# Nanobody substitutions against a helix-turn-helix transcriptional regulator

The target is a helix-turn-helix transcriptional regulator from Cystobacterineae, possibly just one domain of it.

Target sequence: MSGLRRRILVGPTSRNIAESWKAPRAAVLRPIQESFFEQRALELTYRANDVRTVRVVEPHYLLLSWPAWFLLVWDHLRGAVRMLRVDRIESARLTGSTFRVRSSESMLATLGDVFAAL

Starting nanobody binder, numbered sequentially: QVQLVESGGGSVQAGGSLRLSCAASGSVSDLLRLGWFRQAPGKEREGVAALNNVAGRAYYADSVKGRFTVSLDNAKNTVYLQMNSLKPEDTALYYCAADDDLDLDVLSPRGIDYWGQGTQVTVSA

A model of the two together, with the target as the first chain:
């Protein structure tokens, strides 16, 4: 339980996003939370503008940048660490695969001085 | 759907300057990454300068630091690349690019959602 607090990071206010940010729907949030908490890979549909992608991701960190929420994920299709805007997740479901949380140092890379654990 | 249209490319002698512009269509205020990539003949496309729009920070390839500046004009939905002290090795096709999510290697072309058509920059000795 104490390790989960280290997986929630806080950054600067996202003023550029505030006008377009929408609260995520509960039906989408539940599988995201379960994936994050239970360390199970998540299949999600990410939608922005007219572009929609389906990805399998490992949500390692939750980034809070009021009012926006971001997930820092390992994206299996891209083989890369990506930062996803949570309100752009259109749908999500748990998979049977599990993962181990990667260190924040390895995951944050160029963002290490912007986001920090509480 | 976001469209990106570059302009400002051309030919210049070494030591010269150029300013590239990238006009974006639609709503780009909430794109997470906006920036510039380039591809020289026979080479892979590489990141030049990009804005992490969440952190509000610009990132530069080592080869262009101190010479190039990326900036955003939100009112015009336009991204700029000011290129000073140009060298022949800067010769390439320059692309504007943007993302709806963000690769944490900000200068990686991996997973870019939107590409412009490219504008040629040629720097003669």
């Amino acid at each position: 339980m104490s390790g989960l607090r280290r997986r929630i990071l806080v950054g600067p206010t996202s003023r550029n996003i505030a006008e377009s940010w929408k609260a995520p729907r509960a039906a989408v949030l539940r599988p995201i939370q379960e994936s994050f908490f239970e360390q199970r890979a998540l299949e999600l549909t990410y939608r922005a503008n007219d572009v929609r992608t389906v990805r399998v991701v490992e949500p390692h960190y939750l980034l809070l940048s009021w009012p926006a929420w971001f997930l820092l994920v390992w994206d299996h299709l891209r083989g890369a660490v990506r930062m996803l805007r949570v309100d752009r997740i259109e749908s999500a479901r748990l998979t049977g695969s599990t993962f181990r949380v990667r260190s924040s140092e390895s995951m944050l890379a160029t963002l290490g001085d912007v986001f920090a654990a509480l | 759907q976001v469209q990106l249209v570059e302009s400002g490319g051309g030919s210049v002698q070494a030591g010269g300057s150029l300013r590239l512009s990238c006009a974006a269509s639609g709503s780009v205020s909430d794109l997470l990454r906006l920036g510039w990539f380039r591809q020289a003949p026979g080479k892979e496309r590489e990141g030049v300068a990009a804005l992490n729009n969440v952190a509000g920070r610009a990132y530069y390839a080592d080869s262009v630091k101190g010479r190039f500046t990326v900036s955003l004009d939100n009112a015009k939905n336009t991204v700029y690349l000011q290129m000073n002290s140009l060298k022949p090795e800067d010769t390439a096709l320059y692309y504007c690019a943007a993302d709806d999510d963000l690769d944490l290697d900000v200068l990686s072309p991996r997973g870019i959602d939107y590409w412009g058509q490219g504008t040629q920059v040629t720097v003669s000795a």

Every structure and binding effect here is predicted by computer rather than measured.

## Design 1: p.Gly111Leu and p.Tyr114Arg

Is binding impaired by p.Gly111Leu with p.Tyr114Arg?

Prediction: Yes, severely.

In the starting binder's CDR3 loop, Gly111 makes a backbone hydrogen bond to target Arg82, while Tyr114 hydrogen-bonds to target Asn49 and rests against Val51. Both replacements merely graze the target, and either could be responsible. The starting design remains the running best.

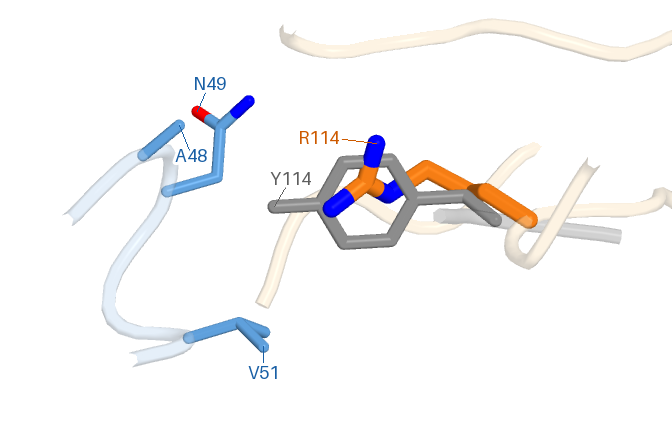
The p.Tyr114Arg site beside target Ala48, Asn49 and Val51, with the old side chain gray, the new one orange and target residues blue. These views use one predicted model apiece and draw its polar contacts as dashes; the text goes by what most predictions agree on, which may be fewer bonds.

## Design 2: p.Asp30Leu

True or false: would p.Asp30Leu cost the binder some of its binding?

Prediction: True, much of it is lost.

Asp30 in CDR1 hydrogen-bonds to target Ser20 and forms a salt bridge with Arg85. Leucine still touches Ser20, but its greasy side chain can make neither bond, which probably explains the loss.

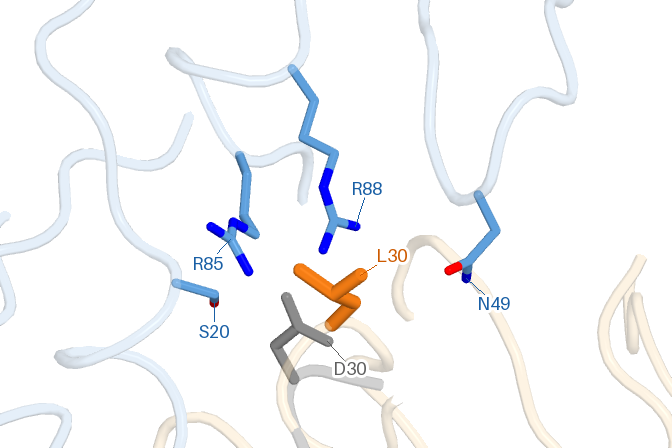
p.Asp30Leu with target Ser20, Arg85 and Arg88.

## Design 3: p.Asp101Asn and p.Leu102Pro

How do p.Asp101Asn and p.Leu102Pro affect the thermodynamic favourability of binding?

Prediction: It falls sharply.

In CDR3, Asp101 forms salt bridges with target Arg55 and Arg82, and Leu102 pairs backbone to backbone with target Met83. The variant cannot be placed reliably on the target. Asparagine lacks the charge and proline lacks a backbone NH, so either might undo the fit.

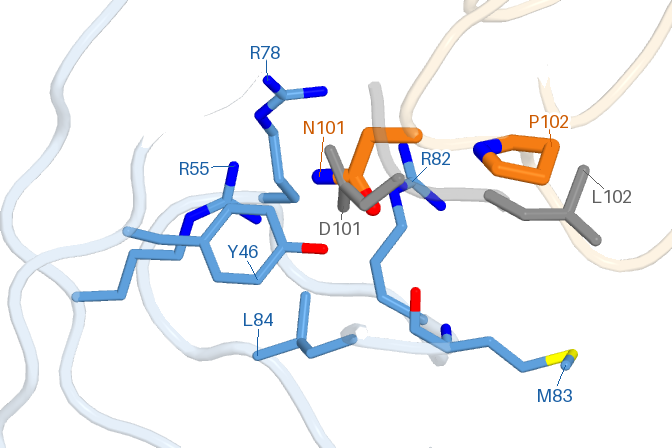
p.Asp101Asn and p.Leu102Pro with target Arg55, Arg82 and Met83.

## Design 4: p.Ala55Gly

Which word describes the binding consequence of p.Ala55Gly?

Prediction: Decline.

The methyl group of Ala55 in CDR2 sits against target Val114. Glycine makes no lasting contact, suggesting that even this small hydrophobic touch is useful.

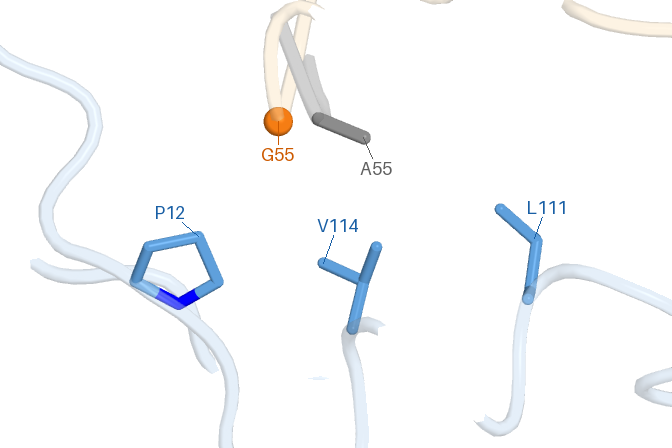
p.Ala55Gly with target Pro12, Leu111 and Val114.

## Design 5: p.Asp100His

Is binding impaired by p.Asp100His?

Prediction: Not at all; it's enhanced.

Histidine at this CDR3 position keeps the aspartate's backbone hydrogen bond to target Tyr46 and its contact with Ala48. It gives up bonds to target Asn49 and Arg88 but reaches Val51. A ring may suit these nonpolar neighbours better than a carboxylate does. This becomes the running best, and His100 is carried forward.

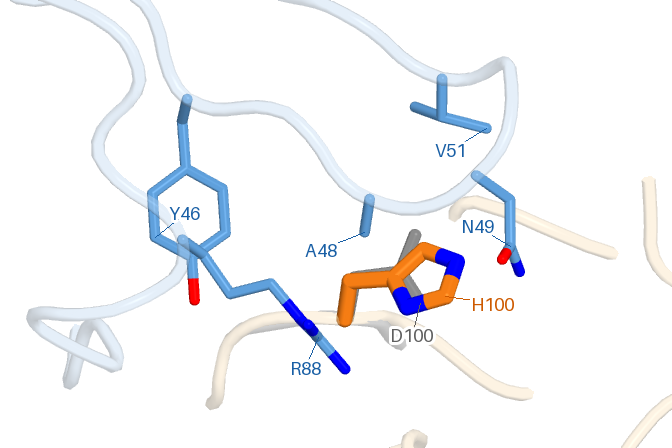
p.Asp100His with target Tyr46, Ala48, Asn49 and Val51.

## Design 6: p.Val106Phe

True or false: would p.Val106Phe weaken binding?

Prediction: True, it weakens.

Val106 in CDR3 only brushes target Thr110, whereas phenylalanine settles against both Thr110 and Leu111. The added contact does not explain the decline.

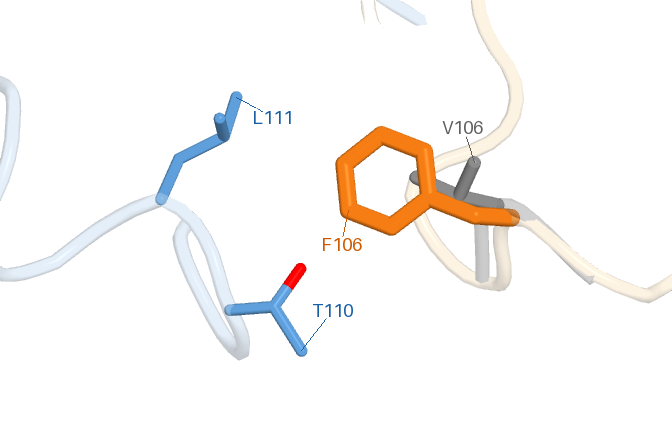
p.Val106Phe with target Thr110 and Leu111.

## Design 7: p.Tyr59Gly and p.Gly111Ala

What do p.Tyr59Gly and p.Gly111Ala do to the favourability of binding?

Prediction: It drops steeply.

Tyr59 in CDR2 lies against target Thr110 and hydrogen-bonds to its backbone; glycine does neither. In CDR3, Ala111 touches target Arg78 but lacks the glycine's backbone bond to Arg82. The two effects cannot be separated.

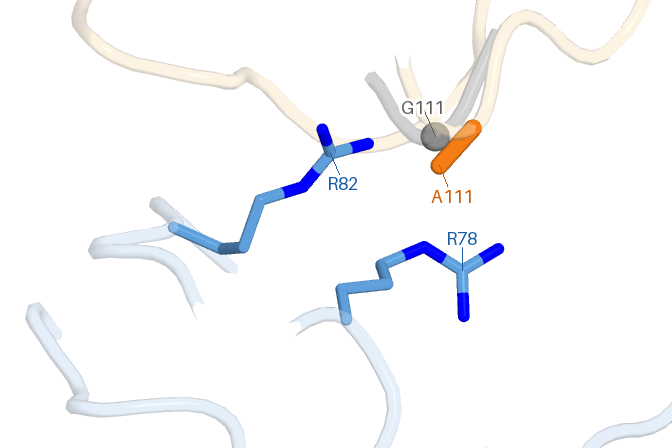
p.Gly111Ala with target Arg78 and Arg82.

## Design 8: p.Asp30Tyr and p.Val54Met

What follows for binding from p.Asp30Tyr with p.Val54Met?

Prediction: Decline, and a large one.

In the running best, Asp30 hydrogen-bonds to target Ser20 and forms a salt bridge with Arg88. Tyrosine loses both interactions. Met54 in CDR2 keeps the valine's contacts with target Phe70 and Met83 and adds Phe115. Design 2 makes the missing aspartate the likelier cause, though methionine is untested alone.

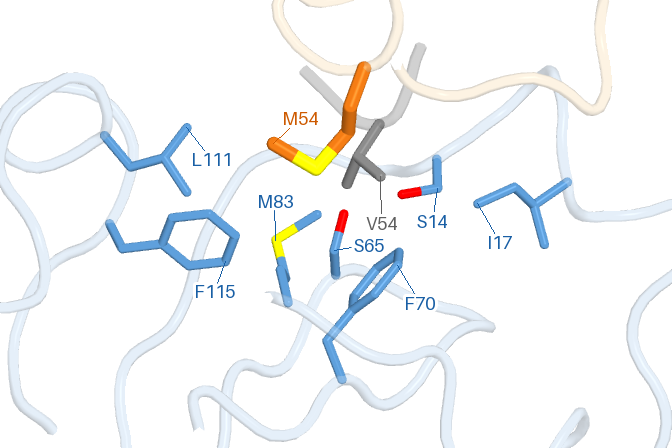
p.Val54Met with target Phe70, Met83 and Phe115.

## Design 9: p.Gly56Ser

Is binding impaired by p.Gly56Ser?

Prediction: No, it's roughly preserved.

Gly56 in CDR2 hardly reaches target Asn16, and serine finds no stable partner, so little seems to be at stake. The running best keeps its glycine.

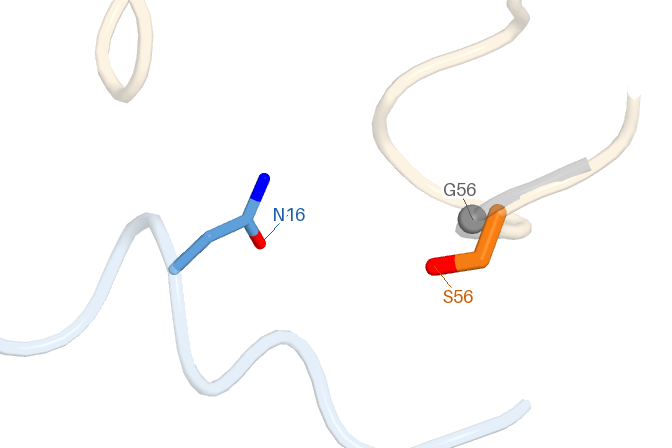
p.Gly56Ser with target Asn16.

## Design 10: p.Arg110Asp

True or false: would p.Arg110Asp cost the binder some binding?

Prediction: True, and the loss is large.

Arg110 in CDR3 lies against target Arg78 and Ala80. Aspartate retains the backbone hydrogen bond to target Arg82 but loses that packing. Although its charge looks suited to nearby arginines, it is probably too short to cover the same surface.

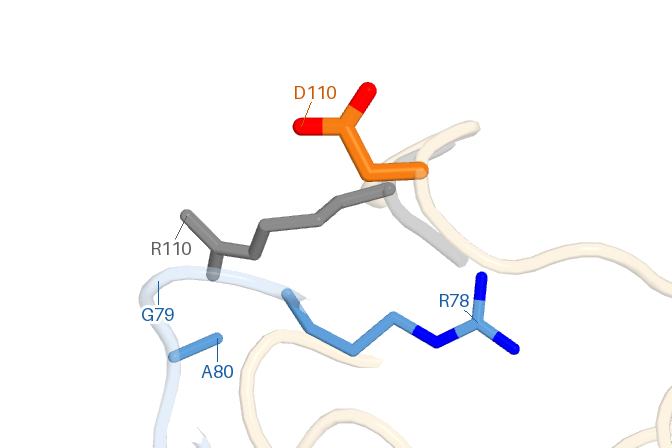
p.Arg110Asp with target Arg78, Gly79 and Ala80.

## Design 11: p.Leu32Val

How does p.Leu32Val affect the thermodynamic favourability of binding?

Prediction: It goes down a long way.

Leu32 in CDR1 nestles against target Phe70 and Arg85. Valine, one carbon shorter, loses both and only skims Arg88. Hydrophobicity apparently needs enough reach here.

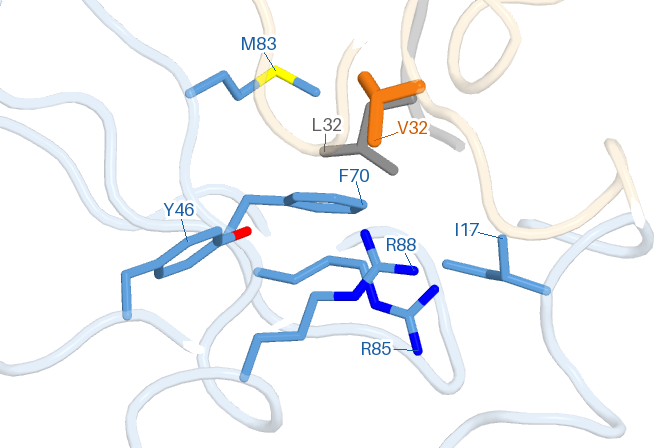
p.Leu32Val with target Phe70, Arg85 and Arg88.

## Design 12: p.Leu104Glu

What verdict sums up the binding effect of p.Leu104Glu?

Prediction: Decline.

Leu104 in CDR3 fits among target Leu72, Val81, Arg82, Met83, Leu108 and Leu111. Glutamate preserves the backbone pairing and contact with Val81 but loses the remaining packing. This largely hydrophobic site is probably a poor home for a charge.

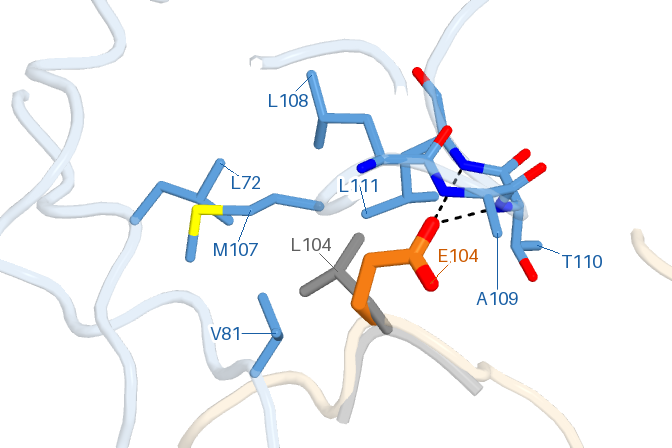
p.Leu104Glu with target Leu72, Val81, Leu108 and Leu111.

## Design 13: p.His100Arg and p.Gly111Ala

Is binding impaired by p.His100Arg with p.Gly111Ala?

Prediction: Yes, heavily.

In CDR3, Arg100 exchanges the histidine's contacts with target Tyr46 and Val51 for Asn49 and the like-charged Arg88. Ala111 again lacks the backbone bond to target Arg82, and binder Arg110 loses its own. Every design replacing Gly111 fares poorly, but each carries a second substitution, so the blame stays uncertain.

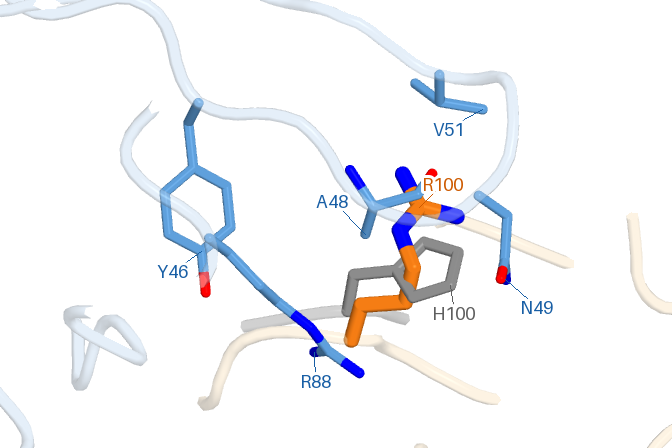
p.His100Arg with target Tyr46, Asn49, Val51 and Arg88.

## Design 14: p.Asn53Arg

True or false: would p.Asn53Arg reduce binding?

Prediction: True, it is reduced.

Asn53 in CDR2 hydrogen-bonds to target Asn16 through both side chain and backbone. Arginine stays in contact without those bonds, and binder His100 loses its bond to target Tyr46. The longer, charged side chain may fit this spot less well.

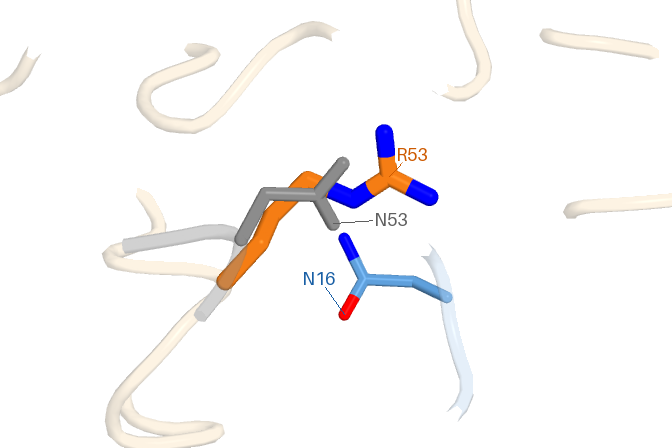
p.Asn53Arg with target Asn16.

## Design 15: p.Arg57Phe and p.Asp103Leu

What happens to the favourability of binding with p.Arg57Phe and p.Asp103Leu?

Prediction: It plunges.

Arg57 in CDR2 forms a salt bridge with target Asp113, and Asp103 in CDR3 does likewise with target Arg82. With both made hydrophobic, no dependable binding arrangement emerges. Either lost charge could contribute.

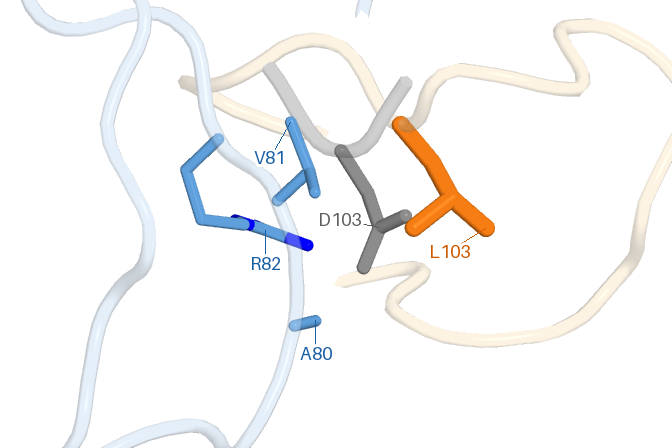
p.Asp103Leu with target Ala80, Val81 and Arg82.

## Design 16: p.Arg110Lys

Which word captures the binding consequence of p.Arg110Lys?

Prediction: Decline, by a wide margin.

Lysine conserves this CDR3 residue's positive charge and backbone bond to target Arg82. Yet, like aspartate in design 10, it loses the packing on target Arg78 and Ala80. Arginine's reach and flat guanidinium group seem to matter more than charge alone.

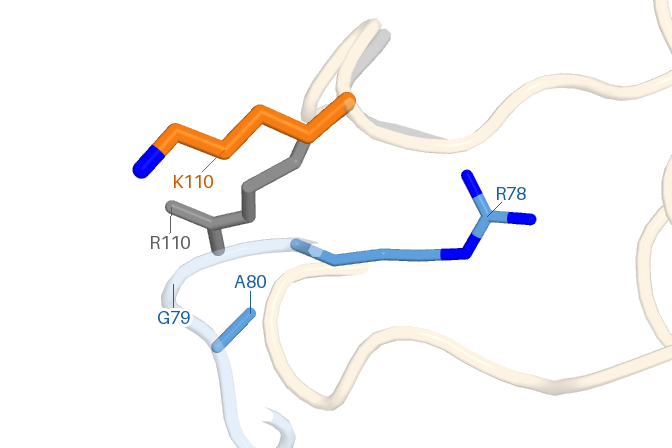
p.Arg110Lys with target Arg78, Gly79 and Ala80.

## Design 17: p.Asp101Glu and p.Leu102Val

Is binding impaired by p.Asp101Glu with p.Leu102Val?

Prediction: No, it improves.

In CDR3, Glu101 keeps the salt bridges to target Arg55 and Arg82 and now also packs against Arg82, while remaining near the like-charged Asp75. Val102 maintains the backbone pairing and packing with target Met83. Unlike design 3, this pair preserves both the charge and the backbone NH.

Elsewhere, binder Ser29 gains a hydrogen bond to target Asn16 as binder Asn53 loses its bonds there, so those are evidently dispensable. Neither substitution can be credited alone, and both enter the new running best.

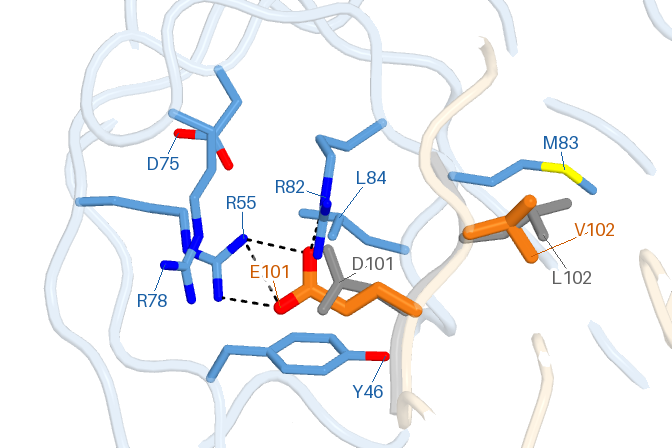
p.Asp101Glu and p.Leu102Val with target Arg55, Asp75, Arg82 and Met83.

## Design 18: p.Asn53Ile and p.Leu104Phe

True or false: would p.Asn53Ile with p.Leu104Phe cost the binder some binding?

Prediction: True, a great deal.

Asn53 in CDR2 now scarcely meets target Asn16, while Leu104 in CDR3 still sits among target Leu72, Val81 and Leu111. The variant has no trustworthy placement on the target. Phenylalanine may be too bulky for that site, but isoleucine could also contribute.

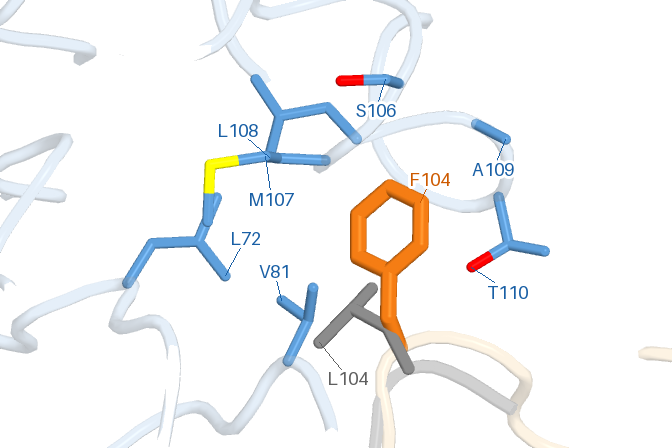
p.Leu104Phe with target Leu72, Val81 and Leu108.

## The overall best

Design 17 is the overall best, carrying p.Asp100His, p.Asp101Glu and p.Leu102Val. It is predicted to bind far better than the starting design, with a confidently modelled interface.

Final sequence: QVQLVESGGGSVQAGGSLRLSCAASGSVSDLLRLGWFRQAPGKEREGVAALNNVAGRAYYADSVKGRFTVSLDNAKNTVYLQMNSLKPEDTALYYCAADHEVDLDVLSPRGIDYWGQGTQVTVSA

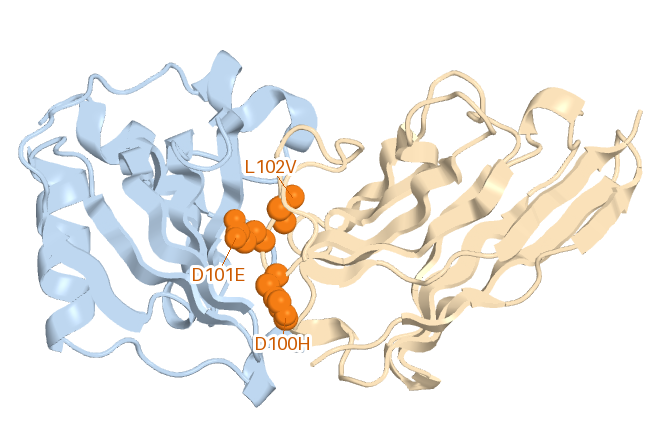
The whole final complex, with the target pale blue, the binder pale orange and side chains differing from the start shown as orange spheres.

## What this target wants from a binder

The predictions favor a CDR3 that pairs its backbone with the target strand at Val81 and Met83, through binder Leu104 and Val102. Acidic residues at binder positions 99, 101 and 103 meet target Arg82, with 101 also reaching Arg55. In CDR1, binder Asp30 answers target Ser20, Arg85 and Arg88.

For packing, they favor binder leucines at 32 and 104, alanine at 55, histidine at 100 and specifically arginine at 110. Binder Arg57, Tyr59, Gly111 and Tyr114 also look worth keeping, though they were only changed in pairs.

The predictions argue against removing the acids that face target arginines, shortening side chains that pack, placing a charge at binder position 104, or putting proline in the paired backbone. They also discourage arginine at binder position 53 and phenylalanine at 106, where extra contact comes with weaker predicted binding.